# Mutations at a modelled nanobody interface with a STAS/SEC14 domain-containing protein

## Sequences and site

The target was a STAS/SEC14 domain-containing protein from Microscilla; the sequence shown may be one domain of it.

Target sequence: METLRSTPFIITYLDAVNKLLVDVWQEGSQGMNPENFKTTLTQWKQLVIENAVTAALIDARQMKFMIDPDLQEWSGVHVAAPAAEAGLRKMATLLPTSIFEKVSVQQTINEHPDRVQLKRQYFDSENEAKQWLLG

Starting nanobody sequence: QVQLQESGGGLVQPGGSLRLSCAASGSISGLLLIGWYRQAPGKQREQVATIIILGIIVYADSVKGRFTISRDNAKNTVYLQMNSLKPEDTAVYYCNALQSLSGGEEPDSWGQGTQVTVSS

In silico complex, binder last:
Amino acid sequence: METLRSTPFIITYLDAVNKLLVDVWQEGSQGMNPENFKTTLTQWKQLVIENAVTAALIDARQMKFMIDPDLQEWSGVHVAAPAAEAGLRKMATLLPTSIFEKVSVQQTINEHPDRVQLKRQYFDSENEAKQWLLG
Amino acid sequence: QVQLQESGGGLVQPGGSLRLSCAASGSISGLLLIGWYRQAPGKQREQVATIIILGIIVYADSVKGRFTISRDNAKNTVYLQMNSLKPEDTAVYYCNALQSLSGGEEPDSWGQGTQVTVSS
């Protein structure tokens, strides 16, 4: 995989053969604010479009930034929807196992309607996430 | 450890609405999750509505479309708007937060609970 960006907040890799974008959130995300979060996701959208990405793996297991509801809504409208229009079809998010122990996150599959053609699923296993993304 | 204080419980008729509040003693931006659980007499405590990292919101199937979780960053407060209440929503509602950081065992935090009663 090729490294496309590396910041204190996130590292992004491209698997061009599989048209897969892999993002690994870093502990440095604890220092984020709404403005640099928006910049980070805008750059992500650009990478999806420029590289014709159809699948995305978001590794949030080290992420230390809980975005507010306004920022969540902004991300759906300005990042996820344009990415889906450009060809993104599947998005898997890796979450810490401790979250799965508290909530039934896997029950949210296909319950967050973005675009009809974009599927989202949550995992605590990288292998299961990749199988779902590329299967 | 974050301290949590609930308020807003009470008695309401079926079809009515209530708004619960949970005030956190510190910034909620550093939490892995914050949200609401409930426990009816003789039943296990169950998840109701939770905000987790990335702003992902998880609702129990039984409350989808009726309950809305939200937060106010300036007040470090999380809300549960409960509409179209049913008798089966009667329970003690607890605020819960997890601040588990890498490298250590961190027990989750619970509020003392607030009673919601929906009487027919």

All structures, and all effects on binding reported here, came from a structure prediction model; none was measured in a laboratory. Residues are numbered sequentially along each chain, not by an antibody scheme.

The modelled site on the target was largely greasy. Ala60, Met63 and Met66 lay in loops, Leu95 in a strand and Ile99 in a helix, and the nanobody's CDR2 covered much of this surface with Ile51, Ile52, Ile53 and Leu54. Polar features bordered it. The target's Lys102 formed a salt bridge with the binder's Asp108 and a hydrogen bond with its Asn96, both in CDR3. In CDR1, the backbone of Ser29 paired with that of the target's Met66.

Each step below was compared with the baseline, the best design up to that point.

## Step 1: leucine 54 to glutamine, asparagine 96 to serine

With both mutations in place, the modelled interface deteriorated sharply, and the baseline stayed as it was. Leu54, in CDR2, had rested against the target's Ala60 and Met63, while Asn96, in CDR3, had hydrogen-bonded to Lys102. The model could place neither replacement with confidence. Glutamine is polar where leucine is greasy, which may have suited the Ala60 and Met63 surface poorly, but the two mutations were not separated.

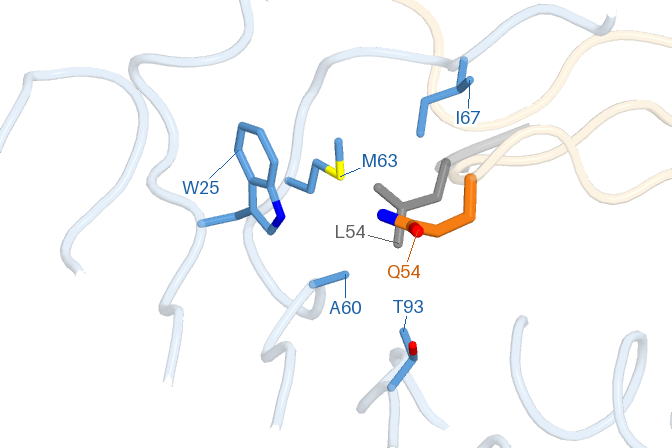
Leucine 54 to glutamine near the target's Ala60, Met63 and Thr93, with the old side chain in gray, the new one in orange and the target's residues in blue. Throughout, dashed lines are the polar contacts of just the one model drawn; the text goes by what most predictions agree on, which may be fewer bonds.

## Step 2: isoleucine 56 to leucine, valine 58 to asparagine

The modelled interface was essentially unchanged by this pair, and the baseline was kept. Both positions are in CDR2. Leu56 still lay against the target's Tyr122, as Ile56 had. Val58 had been in contact with Val105, whereas Asn58 only grazed the stretch from Val103 to Gln106. Elsewhere, the binder's Glu105 gained a hydrogen bond to the target's Ser98. Leucine and isoleucine are similar in size and greasiness, which probably explains the preserved contact at position 56.

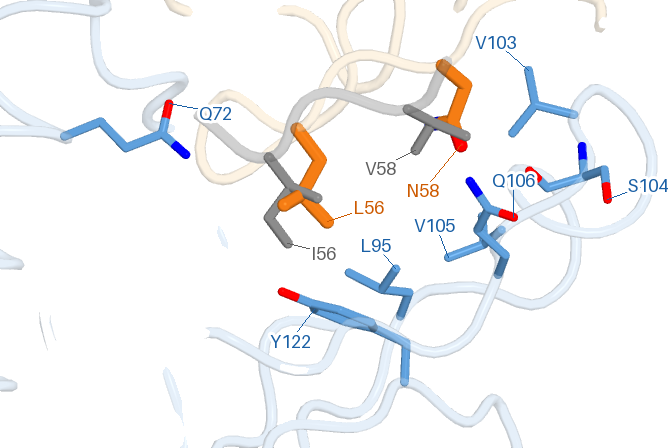
Valine 58 to asparagine and isoleucine 56 to leucine, with the target's Val103, Val105 and Tyr122.

## Step 3: isoleucine 57 to arginine

This single CDR2 mutation improved the modelled interface by a large margin and became the new baseline. Ile57 had made no steady contact with the target. Arg57 lay against Pro69 and formed a salt bridge with Glu73. The likely reason is charge: a positive side chain met a negative one where a greasy side chain had found no partner. Nearby, Ile51 also gained contact with Pro69, and Ile53 shifted from Ala60, Leu95 and Ile99 towards Met63.

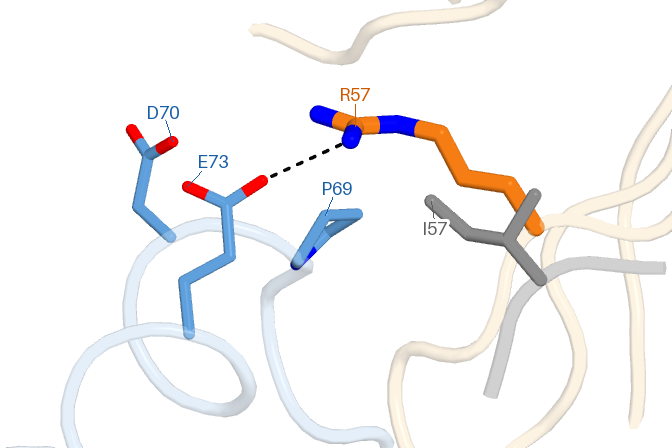
Isoleucine 57 to arginine beside the target's Pro69, Asp70 and Glu73.

## Step 4: isoleucine 53 to tyrosine

Here the modelled interface deteriorated, and the arginine 57 design remained the baseline. In CDR2, Ile53 had touched Met63, Phe65 and Met66, and its backbone had paired with that of Ile67. Tyr53 kept the backbone pairing, reached Ala60, Met63, Met66, Leu95, Pro96 and Ile99, and added a side-chain hydrogen bond to the backbone of Ala60. The losses lay elsewhere: Ser29's backbone bond to Met66, Leu32's contact with Ile99 and Leu54's with Thr93. Those losses may have outweighed the local gains.

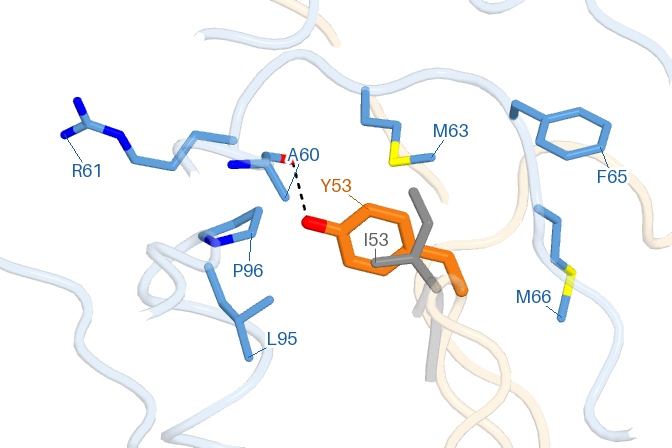
Isoleucine 53 to tyrosine among the target's Ala60, Met63, Met66, Leu95 and Pro96.

## Step 5: serine 29 to valine, asparagine 96 to glutamine

The pair made the modelled interface much worse, so the baseline did not move. In CDR1, Val29 kept the backbone bond to Met66 and added contact with Phe65. In CDR3, Gln96 made only slight contact with Lys102, losing the hydrogen bond that Asn96 had formed. That loss is a plausible contributor, since glutamine is longer than asparagine and may not fit the same space, but the step could not assign the effect to either mutation.

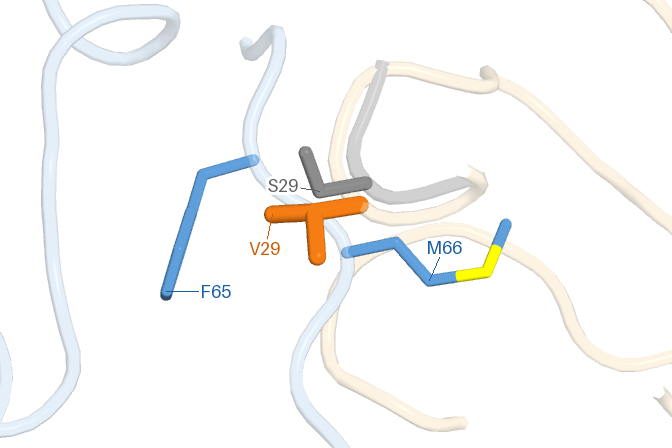
Serine 29 to valine beside the target's Phe65 and Met66.

## Step 6: serine 29 to tryptophan, isoleucine 51 to leucine

A severe deterioration of the modelled interface followed, and the baseline was retained. Trp29 kept the backbone bond to Met66 and spread over Pro34, Phe65 and Met66. In CDR2, Ile51 had touched Met66 and Pro69; Leu51 kept only Met66. Ile53 meanwhile moved away from Met63 and Phe65. The bulk of tryptophan may have disturbed its surroundings, though the leucine mutation could equally have contributed.

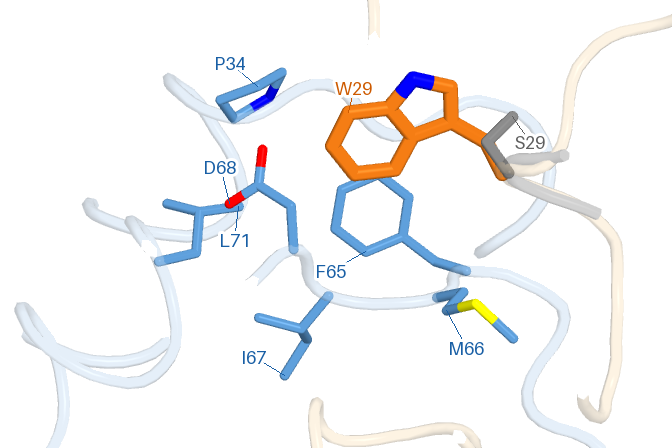
Serine 29 to tryptophan near the target's Pro34, Phe65 and Met66.

## Step 7: glycine 55 to phenylalanine, serine 100 to isoleucine

Together these mutations sharply worsened the modelled interface, and the baseline held. Gly55, in CDR2, had paired backbone to backbone with Ile67. Phe55 lost that pairing, although its ring covered Ile67, Asp68, Pro69 and Gln72. In CDR3, Ser100 had hydrogen-bonded to the target's Lys64, and Ile100 scarcely met it. Isoleucine's side chain cannot hydrogen-bond, which fits the second loss; the share of each mutation is unknown.

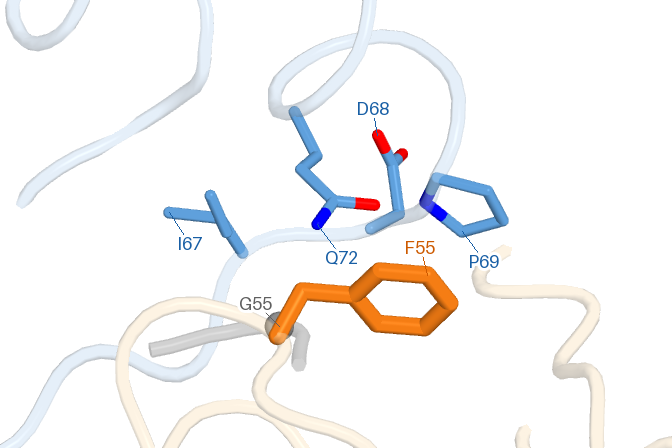
Glycine 55 to phenylalanine with the target's Ile67, Asp68, Pro69 and Gln72.

## Step 8: isoleucine 28 to aspartate, isoleucine 53 to tyrosine

The modelled interface improved, and this design became the baseline. Tyr53 made the same contacts as in step 4, including the hydrogen bond to Ala60's backbone. In CDR1, Ile28 had only brushed Met66, and Asp28 made no steady contact at all. Ser29 exchanged its backbone bond to Met66 for a hydrogen bond to Gln30, while Leu31 gained contact with Met66. Because tyrosine 53 alone had fared worse against the same baseline, aspartate 28 appeared to help in its presence. The contacts do not show how.

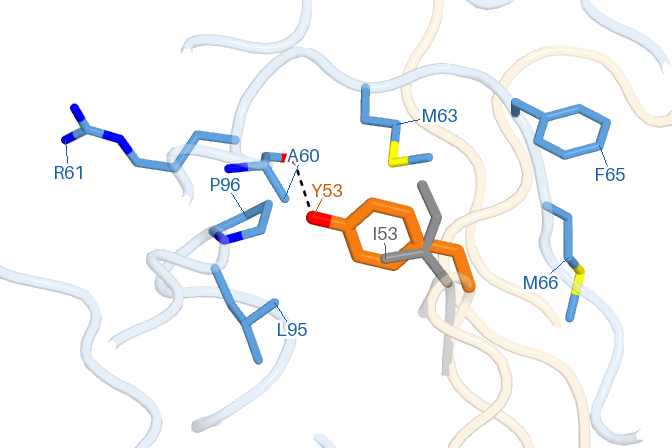
Isoleucine 53 to tyrosine, as modelled in this step, with the target's Ala60, Met63, Met66, Leu95 and Pro96.

## Step 9: tyrosine 53 to tryptophan

This lone mutation caused a large deterioration in the modelled interface, leaving tyrosine 53 in the baseline. Trp53 touched the same greasy residues as Tyr53, from Ala60 to Ile99, and kept the backbone pairing with Ile67. It lost the hydrogen bond to Ala60's backbone. Further away, Tyr37 lost its hydrogen bond to the backbone of Lys102, and Thr50 its contact with Val103. Tryptophan is larger and lacks tyrosine's hydroxyl, a likely part of the explanation.

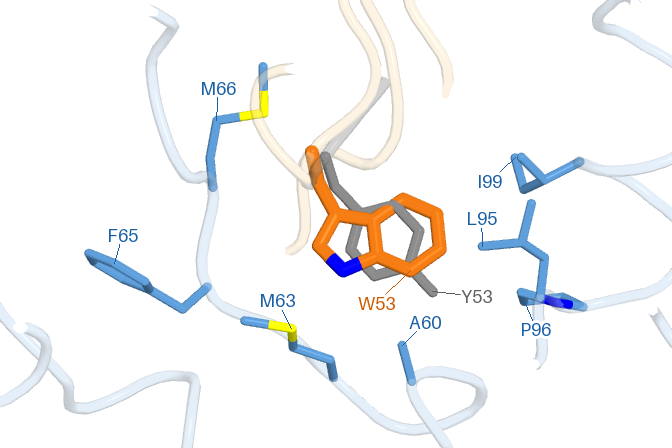
Tyrosine 53 to tryptophan against the target's Ala60, Met63, Met66, Leu95, Pro96 and Ile99.

## Step 10: glycine 30 to alanine, isoleucine 34 to tyrosine

The modelled interface deteriorated with this CDR1 pair, and the baseline was unchanged. Ala30 settled against Lys64, which Gly30 had only grazed. Ile34 had been at the edge of Met66, and Tyr34 made no steady contact. Losses appeared at neighbouring positions: Ser29's hydrogen bond to Gln30, Gln47's contact with Val103 and Ile51's with Met66. Tyrosine's greater size may have shifted the loop, but the mutations were not tested apart.

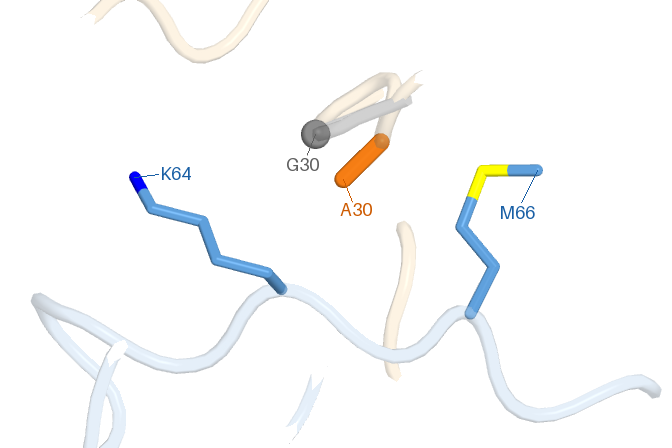
Glycine 30 to alanine near the target's Lys64 and Met66.

## Step 11: arginine 57 to histidine, serine 100 to threonine

Again the modelled interface deteriorated, and the baseline kept arginine 57 and serine 100. His57 only skimmed Pro69 and Glu111, without the salt bridge to Glu73 that Arg57 had made. Thr100 lost the hydrogen bonds between Ser100 and Lys64. Histidine is shorter than arginine and often uncharged, so a weaker hold on Glu73 would be expected. How much the threonine mattered was not resolved.

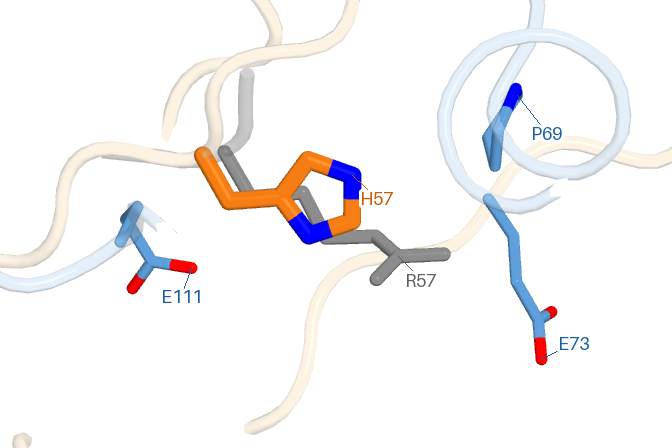
Arginine 57 to histidine with the target's Pro69, Glu73 and Glu111.

## Step 12: isoleucine 51 to valine

The modelled interface neither improved nor deteriorated appreciably, and the baseline kept isoleucine. In CDR2, Val51 touched Met66 and Pro69 just as Ile51 had. The two side chains are both greasy and branched and differ little in size, which probably accounts for the near equivalence.

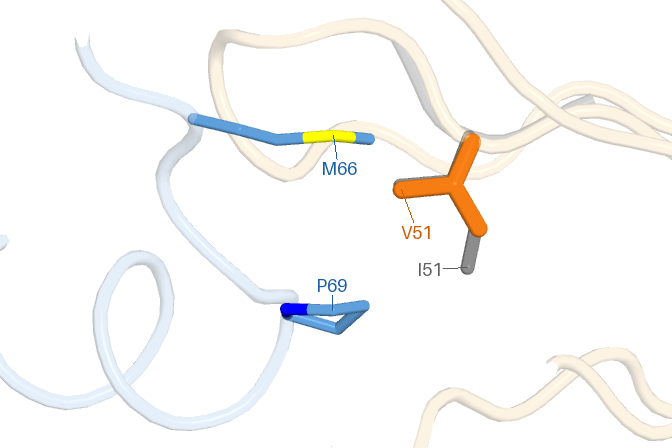
Isoleucine 51 to valine beside the target's Met66 and Pro69.

## Step 13: leucine 32 to tyrosine, leucine 54 to phenylalanine

A steep decline in the modelled interface left the baseline in place. In CDR1, Tyr32 kept Leu32's contact with Pro96 and added Ile99. In CDR2, Leu54 had touched Leu95; Phe54 instead reached Ile58, Ala60, Met63, Ile67 and Thr93. These broader contacts do not explain the result. One possibility is that the larger aromatic rings fitted only with strain.

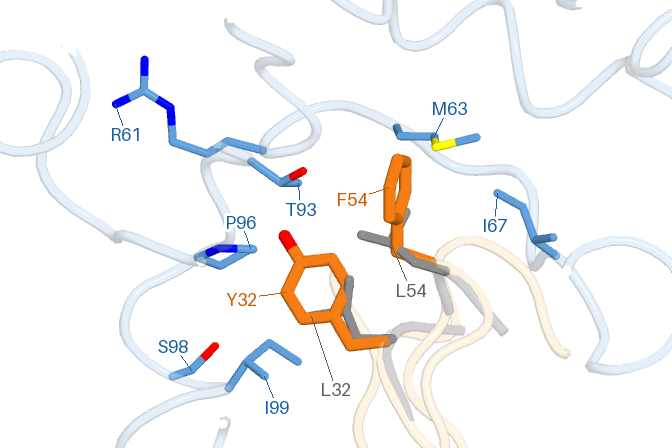
Leucine 54 to phenylalanine and leucine 32 to tyrosine, with the target's Met63, Ile67, Thr93, Pro96 and Ile99.

## Step 14: isoleucine 56 to asparagine, glycine 103 to proline

With these two mutations the modelled interface improved, and the pair was carried into the baseline. Ile56 had lain against Tyr122, and Asn56 hydrogen-bonded to both Gln72 and Tyr122. In CDR3, position 103 had no steady target contact before or after. The hydrogen bond to Ser98 passed from the binder's Glu105 to Glu106. Asparagine's polar side chain plausibly suited its two polar neighbours, but a contribution from proline 103 cannot be excluded.

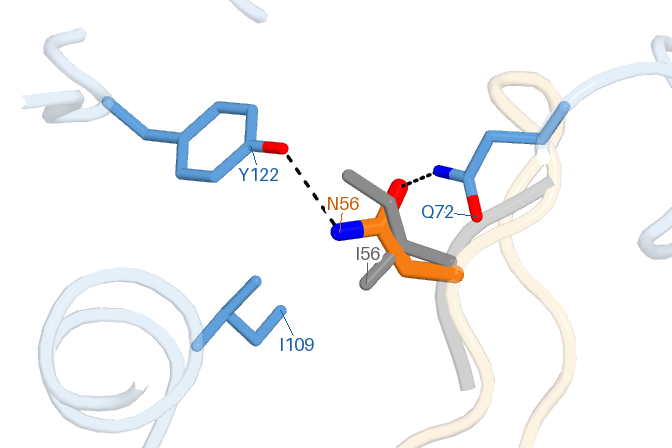
Isoleucine 56 to asparagine with the target's Gln72, Ile109 and Tyr122.

## Step 15: leucine 31 to glutamate

The modelled interface deteriorated greatly with this one mutation, which was not kept. Leu31, in CDR1, had rested on Met66. The model could not settle on a position for Glu31. A charged side chain is a poor match for greasy methionine, which is the likely reason.

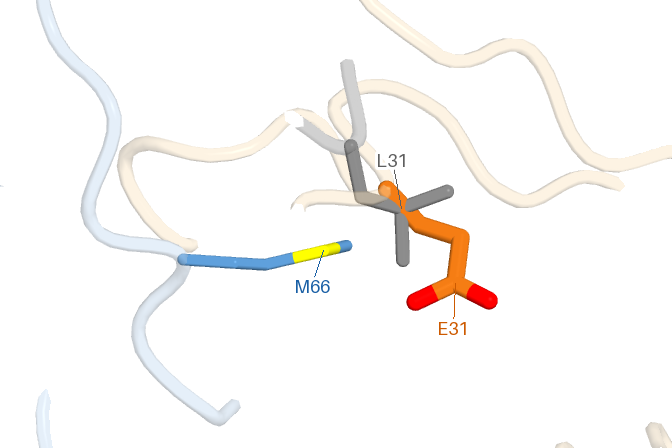
Leucine 31 to glutamate near the target's Met66.

## Step 16: aspartate 108 to glutamate

No meaningful change was predicted for the interface, and aspartate stayed in the baseline. In CDR3, Glu108 formed the same salt bridge with Lys102 as Asp108. The shared negative charge probably mattered more than the extra length of glutamate.

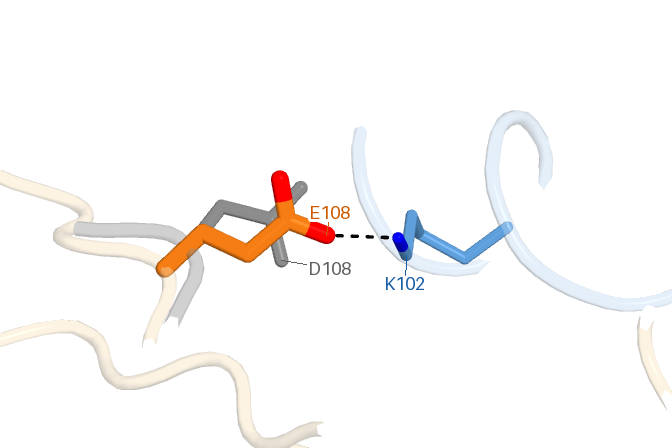
Aspartate 108 to glutamate beside the target's Lys102.

## Step 17: threonine 50 to proline, tyrosine 53 to lysine

The modelled interface became far worse, and neither mutation was retained. Thr50 had touched Val103, and Tyr53 had combined broad greasy contact with its hydrogen bond to Ala60's backbone. Neither new residue could be placed reliably. Lysine would bring a charge, and no aromatic ring, to a greasy surface, but proline 50 may also have disturbed CDR2.

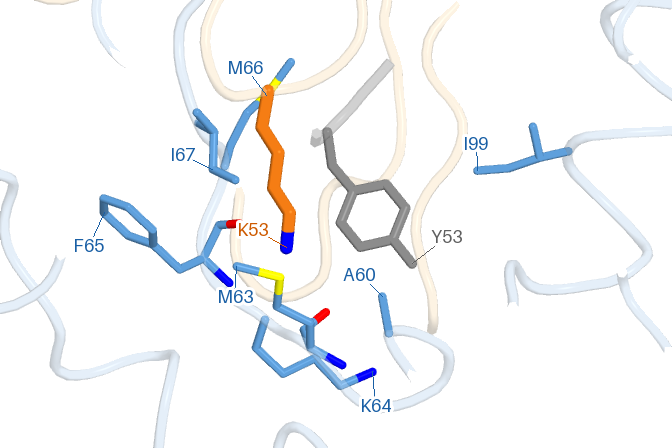
Tyrosine 53 to lysine, laid onto the earlier design's pose, with the target's Ala60, Met63, Met66 and Ile99.

## Step 18: leucine 32 to tryptophan, leucine 54 to methionine

This pair also caused the modelled interface to deteriorate, and the baseline was left standing. Trp32 touched Pro96 and Ile99, as Leu32 had. Met54 kept contact with Ala60 and Leu95, kept its backbone hydrogen bond to Gln72, and added Ile67. The listed contacts therefore do not account for the decline, nor do they show which mutation was responsible.

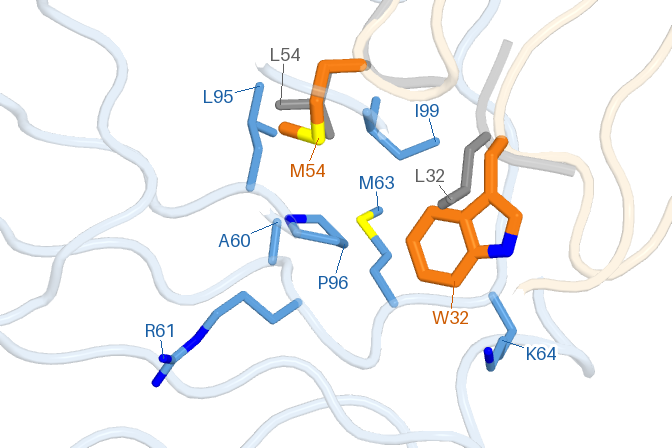
Leucine 54 to methionine and leucine 32 to tryptophan, with the target's Ala60, Leu95, Pro96 and Ile99.

## The final design

The best design was the one reached at step 14, carrying aspartate 28, tyrosine 53, asparagine 56, arginine 57 and proline 103. Its modelled interface was much improved over the start and was predicted with confidence. Arg57 still lay against Pro69, although its salt bridge to Glu73 was not among the final contacts.

Final nanobody sequence: QVQLQESGGGLVQPGGSLRLSCAASGSDSGLLLIGWYRQAPGKQREQVATIIYLGNRVYADSVKGRFTISRDNAKNTVYLQMNSLKPEDTAVYYCNALQSLSPGEEPDSWGQGTQVTVSS

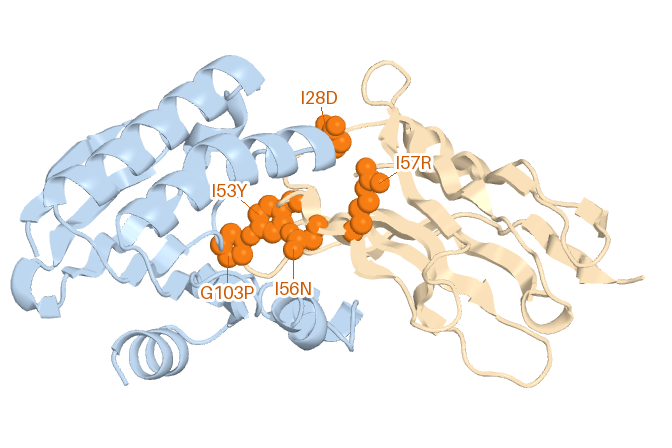
The whole final complex, with the target in pale blue, the binder in pale orange and the side chains that differ from the start as orange spheres.

## What this target wants from a binder

The predictions favored a greasy centre with polar contacts around it. At position 53, tyrosine alongside aspartate 28 served best, joining wide greasy contact to a hydrogen bond with Ala60's backbone. Tryptophan there was much worse, and lysine failed in company with proline 50. Leucine 31 should stay greasy against Met66, and position 51 accepted isoleucine or valine. Leucine was the best residue tried at positions 32 and 54, though their replacements were always tested with another mutation.

Around this centre, arginine 57 was strongly favored near Pro69 and Glu73, and an acidic residue of either length at position 108 suited Lys102. Asparagine 56 was promising beside Gln72 and Tyr122, with its credit shared with proline 103. The predictions also favored keeping asparagine 96 for Lys102, serine 100 for Lys64, and serine 29 and glycine 55 in their loops. That advice is more tentative, because every replacement at those positions came with a second mutation.

The main things to avoid were charge against Met66 and added bulk justified only by extra contacts, since several larger side chains touched more of the target and still fared worse.